Nanobody changes at the MarR interface

Target, the multiple antibiotic resistance protein MarR from Candidatus Venteria ishoeyi: MIVHIMHTGHLLDNKVSTMLKEFAITHVQFNILKVLEAAHPEPLSVGEIKHGVLFSNSDVTRIIDRLVNKKLVERELCPNNRRKMDIKMSSDGFELLKRIAPKLTETFDDYYERNISDKDAQNIISLLKKIKG

Starting nanobody: QVQLQESGGGLVQAGGSLRLSCAASGRIPNLLQMGWYRQAPGKERELVATIAFYGGTRYADSVRGRFTIARDNAKNTVYLQMNSLNPEDTAVYYCNAELLDPSGRYTNDYWGQGTQVTVSS

Predicted complex (target, then binder):
């Protein structure tokens, strides 16, 4: 059971990462963009972004710096706390996510979504929640 | 805290259509999934449709092909388009959001107050 879960997670991560190479971003960079998209129009702190990252070993501050340099993310001082930075996605970031979305659907539909019924998918999620605790 | 506000419920004739909306207020940096559930009188709450963080959708067999879930990618709003309604679709419809907890290990469910959908014959 555990080896199958770990291996499946690795294969899924590799599949997404390979597709994302076309867009010149990493899986963790994409995850951060999706976290910012979900919070829009509200900006997020680095700490809040970190809570939404699925790959907890990542240096989120450094990855945000790279996204700012790519002009996919914008950084500004928090109006209520000058020691905090508010992070939000740029218009270029939204445009990139629009281009990625159909490719991501193709990546999952061809292999996993066709082979797994909606009922079985719900059962898998339930069982994974039991494993996590 | 996340607050979910449903709208769009009401009374409709069989064969008709409704569109439900669920607006999420507050910051949701850790969203994994949003969805719709329903509860008819004397029945357990049941899943209707979900939309995952990365965009995948799932449907209950009883609504597949008639209902469509979609998310406004810019507004933290999820929609349920309900077509070809029949009296068996009569229920209170609840919006759900599943979030990752601050430790990143567990998930928490948040629920709206519900909106009544009534389908007359």
């Amino acid at each position: 059971m555990i080896v199958h879960i770990m291996h499946t997670g690795h294969l899924l991560d590799n599949k997404v990462s390979t597709m994302l190479k076309e867009f010149a971003i990493t899986h963790v960079q994409f995850n951060i963009l999706k976290v910012l998209e979900a919070a829009h129009p509200e900006p997020l702190s680095v700490g809040e972004i970190k809570h939404g990252v699925l790959f907890s070993n990542s240096d989120v501050t450094r990855i945000i710096d790279r996204l700012v340099n790519k002009k996919l993310v914008e950084r500004e001082l928090c109006p209520n706390n000058r020691r905090k930075m508010d992070i939000k996605m740029s218009s270029d970031g939204f445009e990139l996510l629009k281009r990625i979305a159909p490719k991501l659907t193709e990546t999952f539909d061809d292999y996993y979504e066709r082979n797994i019924s909606d009922k079985d998918a719900q059962n898998i999620i339930s069982l994974l929640k039991k494993i996590k605790g | 805290q996340v607050q979910l506000q449903e709208s769009g419920g009401g009374l409709v004739q069989a064969g008709g259509s409704l569109r439900l909306s669920c607006a999420a207020s507050g910051r949701i940096p850790n969203l994994l999934q949003m969805g719709w559930y329903r509860q008819a009188p004397g029945k357990e709450r049941e899943l209707v449709a979900t939309i995952a963080f990365y965009g995948g959708t799932r449907y209950a067999d009883s609504v597949r092909g008639r209902f469509t879930i979609a998310r406004d990618n810019a507004k933290n709003t999820v929609y349920l388009q309900m077509n070809s309604l029949n009296p068996e679709d009569t229920a209170v419809y609840y919006c759900n959001a599943e979030l990752l907890d601050p430790s990143g290990r567990y998930t928490n469910d948040y629920w709206g107050q519900g909106t009544q959908v009534t389908v007359s014959s």

The site spans helices and loops in two stretches of MarR, His27 to Phe55 and Leu104 to Gly133, and mixes nonpolar and charged side chains. Numbering is sequential along each chain, not by an antibody scheme. All structures here are modeled, so every effect on binding is a prediction. Each mutant is built on and compared with the reference, the best design so far, initially the starting nanobody.

Mutant 1. Modeling suggests that with G56I and R58Y, both in CDR2, the binder gains affinity. Gly56 has no steady contact, whereas Ile56 rests against MarR Leu104 and Phe108. Arg58 forms salt bridges with MarR Glu113 and Asp118; Tyr58 instead hydrogen-bonds to Asp118 and stays against Ala121. Covering the nonpolar patch is a plausible source of the gain, though the changes arrive together. This becomes the reference.

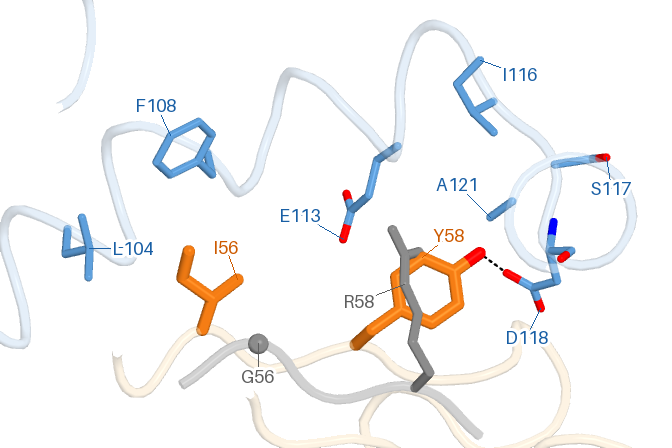
G56I and R58Y near MarR Leu104, Phe108, Glu113, Asp118 and Ala121, with old side chains gray, new ones orange and target residues blue. Each close-up shows one of several predicted models, with close polar atoms joined by dashes; only those that persist from model to model count as bonds in the text.

Mutant 2. In the models, R105N and T107F in CDR3 appear to compromise binding. Position 105 only grazes MarR Lys132 before and after. Thr107 brushes MarR Lys129, while Phe107 lies against both lysines. The added contact does not explain the loss, though removing a charge and adding a ring on a polar surface could both matter. The reference stands.

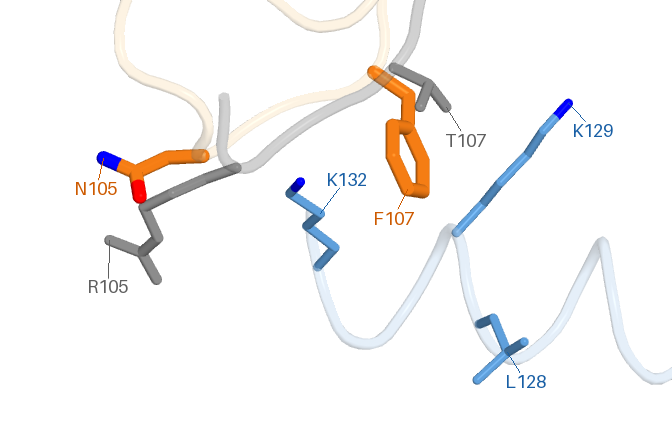
R105N and T107F beside MarR Leu128, Lys129 and Lys132.

Mutant 3. With the reference as the baseline, Y106G in CDR3 leaves predicted affinity about level. Tyr106 leans on MarR Lys132 and Gly133, and glycine keeps only a faint contact with Lys132. The ring seems dispensable, or new contacts elsewhere, such as binder Leu100 with MarR Gly52, make up for it. The change is not kept.

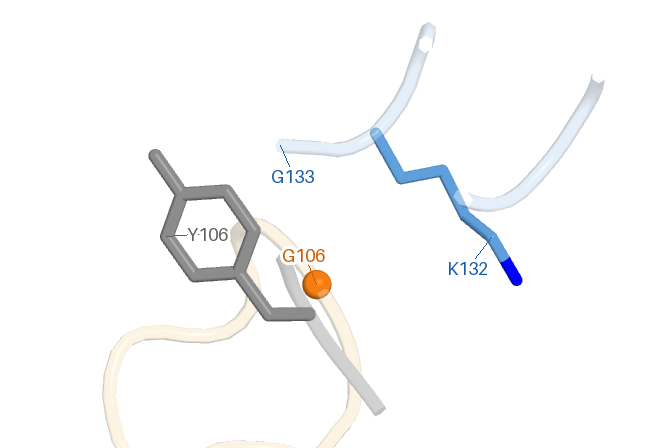
Y106G next to MarR Lys132 and Gly133.

Mutant 4. Modeling suggests that with Y54H in CDR2 and T107W in CDR3, the binder loses much of its affinity. Binder Tyr54 hydrogen-bonds to MarR His27 and nestles against Phe30 and Leu104, while Thr107 only brushes MarR Lys129. The mutant cannot be placed reliably, so its contacts are unknown. Histidine may be too small and polar for the tyrosine's site, or tryptophan too bulky at 107. Both are dropped.

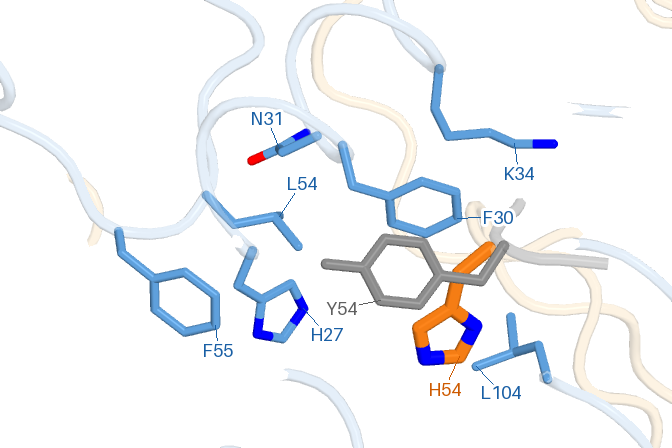
Y54H among MarR His27, Phe30, Asn31, Lys34 and Leu104.

Mutant 5. By prediction, R27Q in CDR1 appears to weaken binding. Binder Arg27 forms a salt bridge with MarR Glu48, hydrogen-bonds to the Pro43 backbone and touches Glu42 and Leu44. Of these, glutamine retains only the Glu42 contact. This acidic patch probably prefers a long, positive side chain. Arg27 stays.

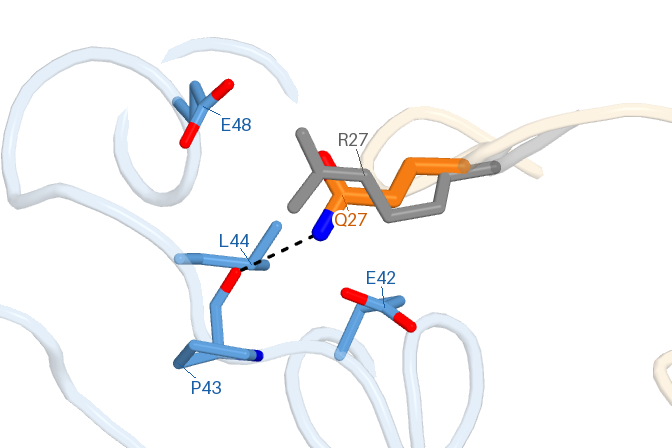
R27Q near MarR Glu42, Pro43, Leu44 and Glu48.

Mutant 6. Relative to the reference, F53A in CDR2 sharply lowers predicted affinity. Binder Phe53 sits against MarR Asn31, Lys34 and Leu54, and with alanine there is no dependable model of the complex. As this is a lone change, the ring is likely an anchor, filling space that a methyl group cannot. Phe53 stays.

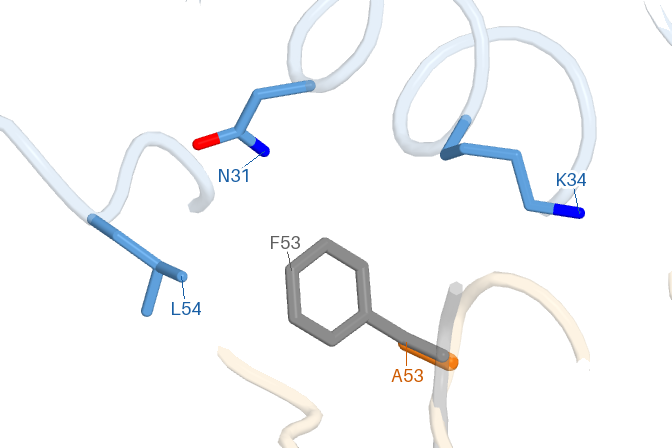
F53A laid onto the earlier design's pose, with MarR Asn31, Lys34 and Leu54.

Mutant 7. Modeling suggests that with Y58S in CDR2, the binder retains its affinity. Tyr58 hydrogen-bonds to the side chain and backbone of MarR Asp118 and touches Ala121, whereas serine hardly reaches Asp118. Those contacts evidently add little, which hints that the gain in mutant 1 owes more to Ile56 or to removing Arg58. The reference is unchanged.

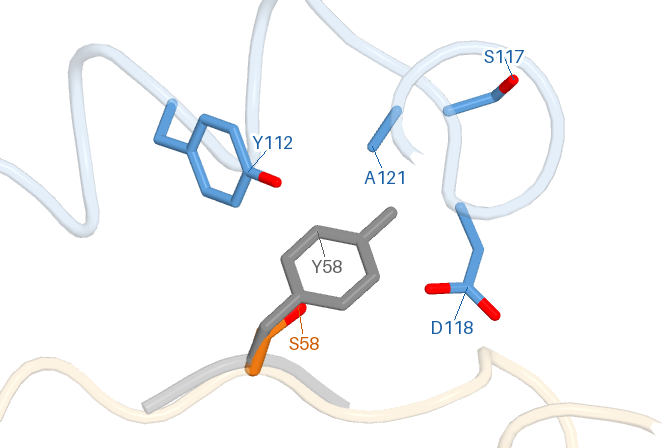
Y58S beside MarR Tyr112, Ser117, Asp118 and Ala121.

Mutant 8. In the models, P29I in CDR1 and E98D in CDR3 appear to boost binding. Pro29 skims MarR Val35, Leu44, Glu48 and Gly52, while Ile29 settles against Ala39, Leu44 and Glu48. Asp98 preserves the salt bridge that Glu98 makes with MarR Lys129. Neighboring binder Arg27 loses its contacts with MarR Pro43 and Leu44 but gains Ala39. Closer nonpolar packing at 29 is a likely explanation, although neither change is tested alone. This becomes the reference.

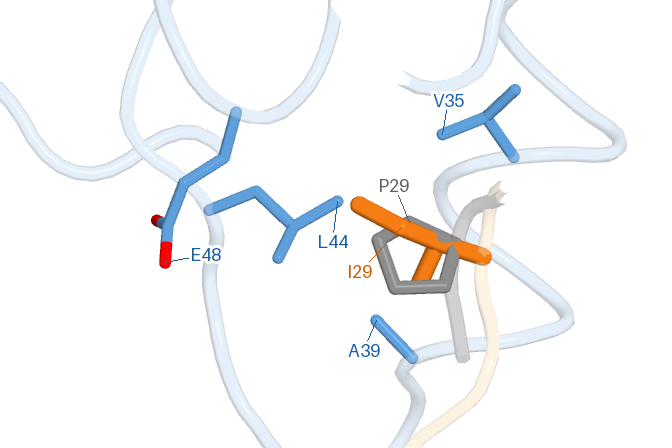
P29I among MarR Val35, Ala39, Leu44 and Glu48.

Mutant 9. With the reference as the baseline, P102L in CDR3 lowers predicted affinity. Both residues touch MarR His51, so the local contact does not explain the result. Proline may hold the loop in a useful shape, and the mutant also loses distant contacts, including binder Ile56 with MarR Leu104. Pro102 stays.

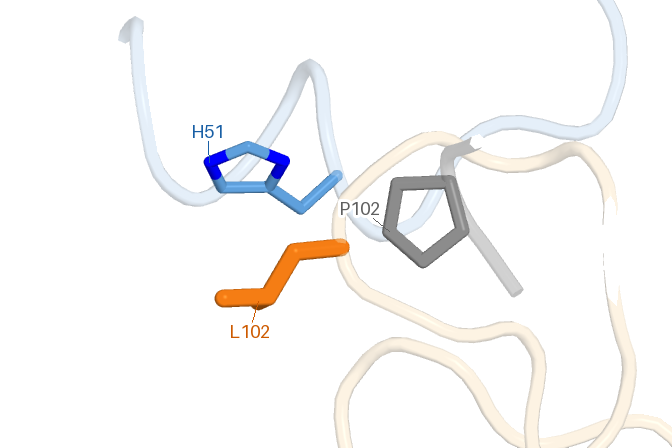
P102L next to MarR His51.

Mutant 10. Modeling suggests that with Y106G in CDR3, now on the reference carrying Ile29 and Asp98, the binder gains affinity. The tyrosine's contact with MarR Lys132 gives way to a hydrogen bond between the backbones of Gly106 and MarR Gly133. Glycine's flexibility may let the loop approach the end of the target chain. The same change is neutral in mutant 3, where this bond is absent, so the benefit seems to depend on context. This becomes the reference.

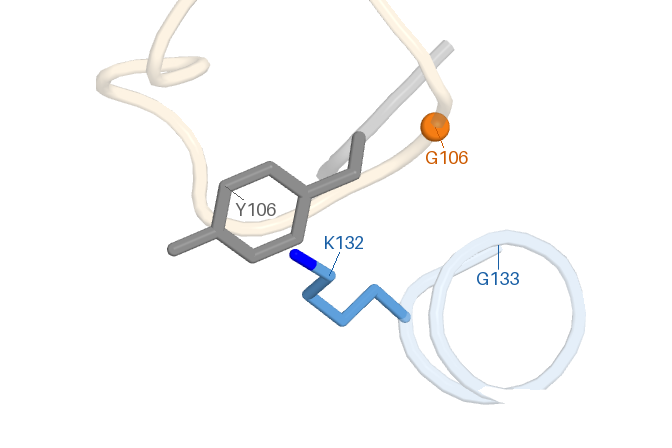
Y106G beside MarR Lys132 and Gly133.

Mutant 11. By prediction, Y59R in CDR2 and G104D in CDR3 appear to be neutral. Arg59, like Tyr59, only grazes MarR Asp118, and Asp104 loses the glycine's slight contact with MarR Lys132. Neither new charge forms a salt bridge. The binder's Gly106 backbone bond also disappears, with no evident cost. Neither change is kept.

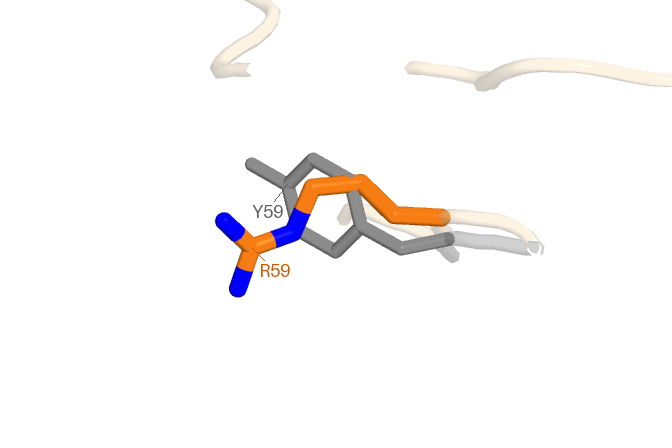
Y59R, with no target residue close enough to be drawn.

Mutant 12. Relative to the reference, I56R and Y58R in CDR2 reduce predicted affinity. Arg56 trades the isoleucine's contacts with MarR Leu104 and Phe108 for salt bridges to MarR Asp109 and Glu113. Arg58 replaces the tyrosine's hydrogen bonds with salt bridges to MarR Glu113 and Asp118. Charged groups pay to shed water, and these pairs may not compensate for the lost nonpolar packing. Both changes are dropped.

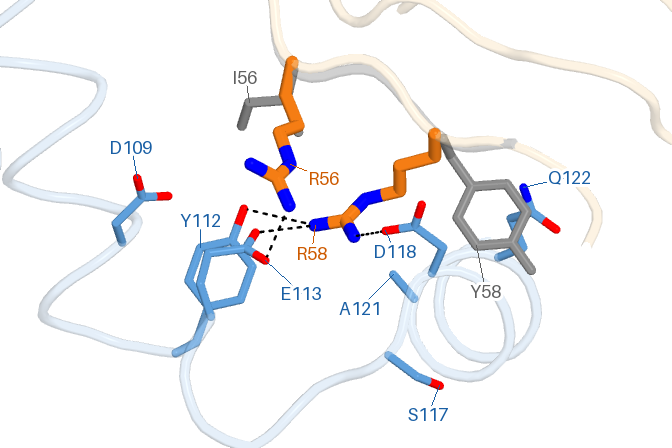
I56R and Y58R near MarR Asp109, Glu113, Asp118 and Ala121, with the old binder laid onto the new pose.

Mutant 13. Modeling suggests that with R105H and D109Q in CDR3, the binder loses affinity. Position 105 remains marginal, just reaching MarR Lys132. Gln109 still touches MarR Lys129 but cannot form the salt bridge of binder Asp109, and the Gly106 backbone bond is gone. The missing charge pair is a plausible cause, though R105H may contribute. The reference stands.

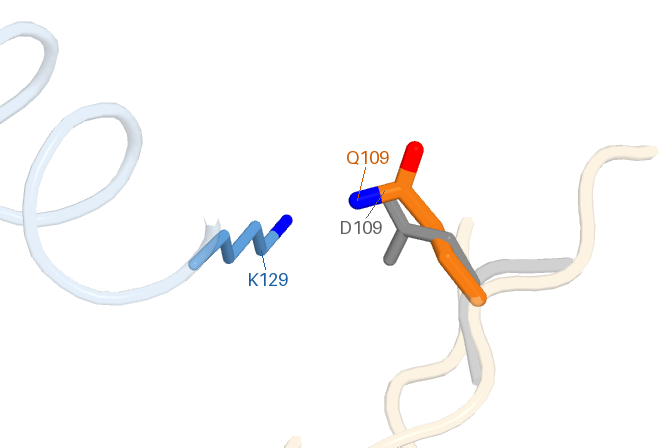
D109Q beside MarR Lys129.

Mutant 14. In the models, D98S and R105N in CDR3 appear to compromise binding. Ser98 offers MarR Lys129 a hydrogen bond in place of the aspartate's salt bridge, probably a weaker link. Asn105, like the arginine, only skims MarR Lys132, and the Gly106 backbone bond is again lost. The effects of the two changes cannot be separated, and neither is kept.

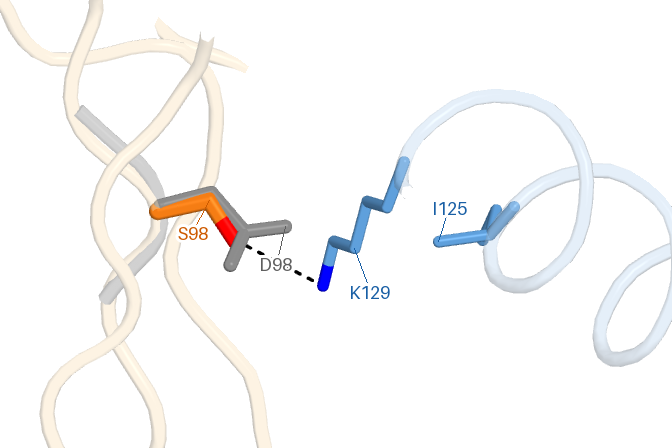
D98S near MarR Ile125 and Lys129.

Mutant 15. With the reference as the baseline, D109Y in CDR3 greatly lowers predicted affinity. Binder Tyr109 lies against MarR Lys129 without the aspartate's salt bridge, and the Gly106 backbone bond is lost. This lone change supports a need for negative charge here. The drop exceeds that of mutant 13, so the ring's bulk may add a penalty. The aspartate stays.

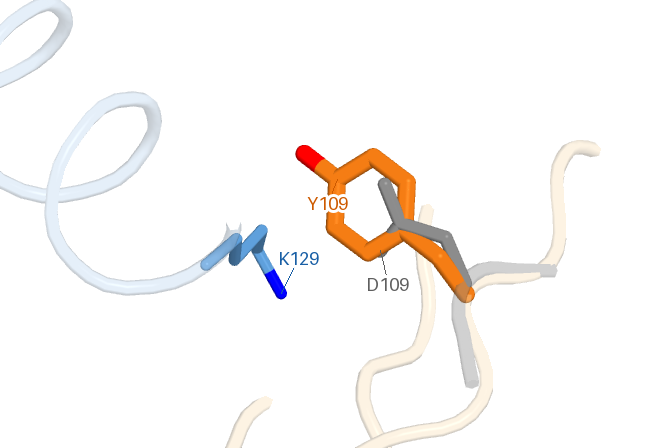
D109Y next to MarR Lys129.

The best design overall is mutant 10, which carries P29I, G56I, R58Y, E98D and Y106G. It is predicted to bind far better than the starting nanobody, with moderate confidence in the modeled interface.

Final sequence: QVQLQESGGGLVQAGGSLRLSCAASGRIINLLQMGWYRQAPGKERELVATIAFYGITYYADSVRGRFTIARDNAKNTVYLQMNSLNPEDTAVYYCNADLLDPSGRGTNDYWGQGTQVTVSS

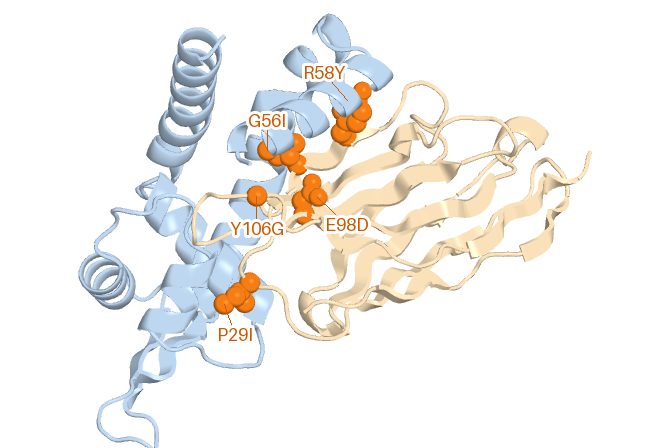
The final complex, with MarR pale blue, the nanobody pale orange and side chains that differ from the start as orange spheres.

The predictions favor a binder with an aromatic and nonpolar core in CDR2. Phe53 lies against MarR Lys34, Val35 and Ala38, and Ile56 covers MarR Leu104 and Phe108. Tyr54, against MarR His27 and Phe30, also looks worth keeping, though it is never changed alone. In CDR1, the models prefer positive Arg27 by MarR's acidic patch around Glu48, with aliphatic Ile29 against Ala39 and Leu44. In CDR3, they favor acidic residues at 98 and 109 paired with MarR Lys129, proline at 102 and, in this background, glycine at 106. Binder positions 58, 59 and 104 tolerate some variation.

The predictions argue against shrinking Phe53, neutralizing Arg27 or either acid facing MarR Lys129, and exchanging the nonpolar contact at 56 for salt bridges. Large aromatics at 107 and replacements of Arg105 also warrant caution: they appear only in mutants with lower predicted affinity, though always alongside another change.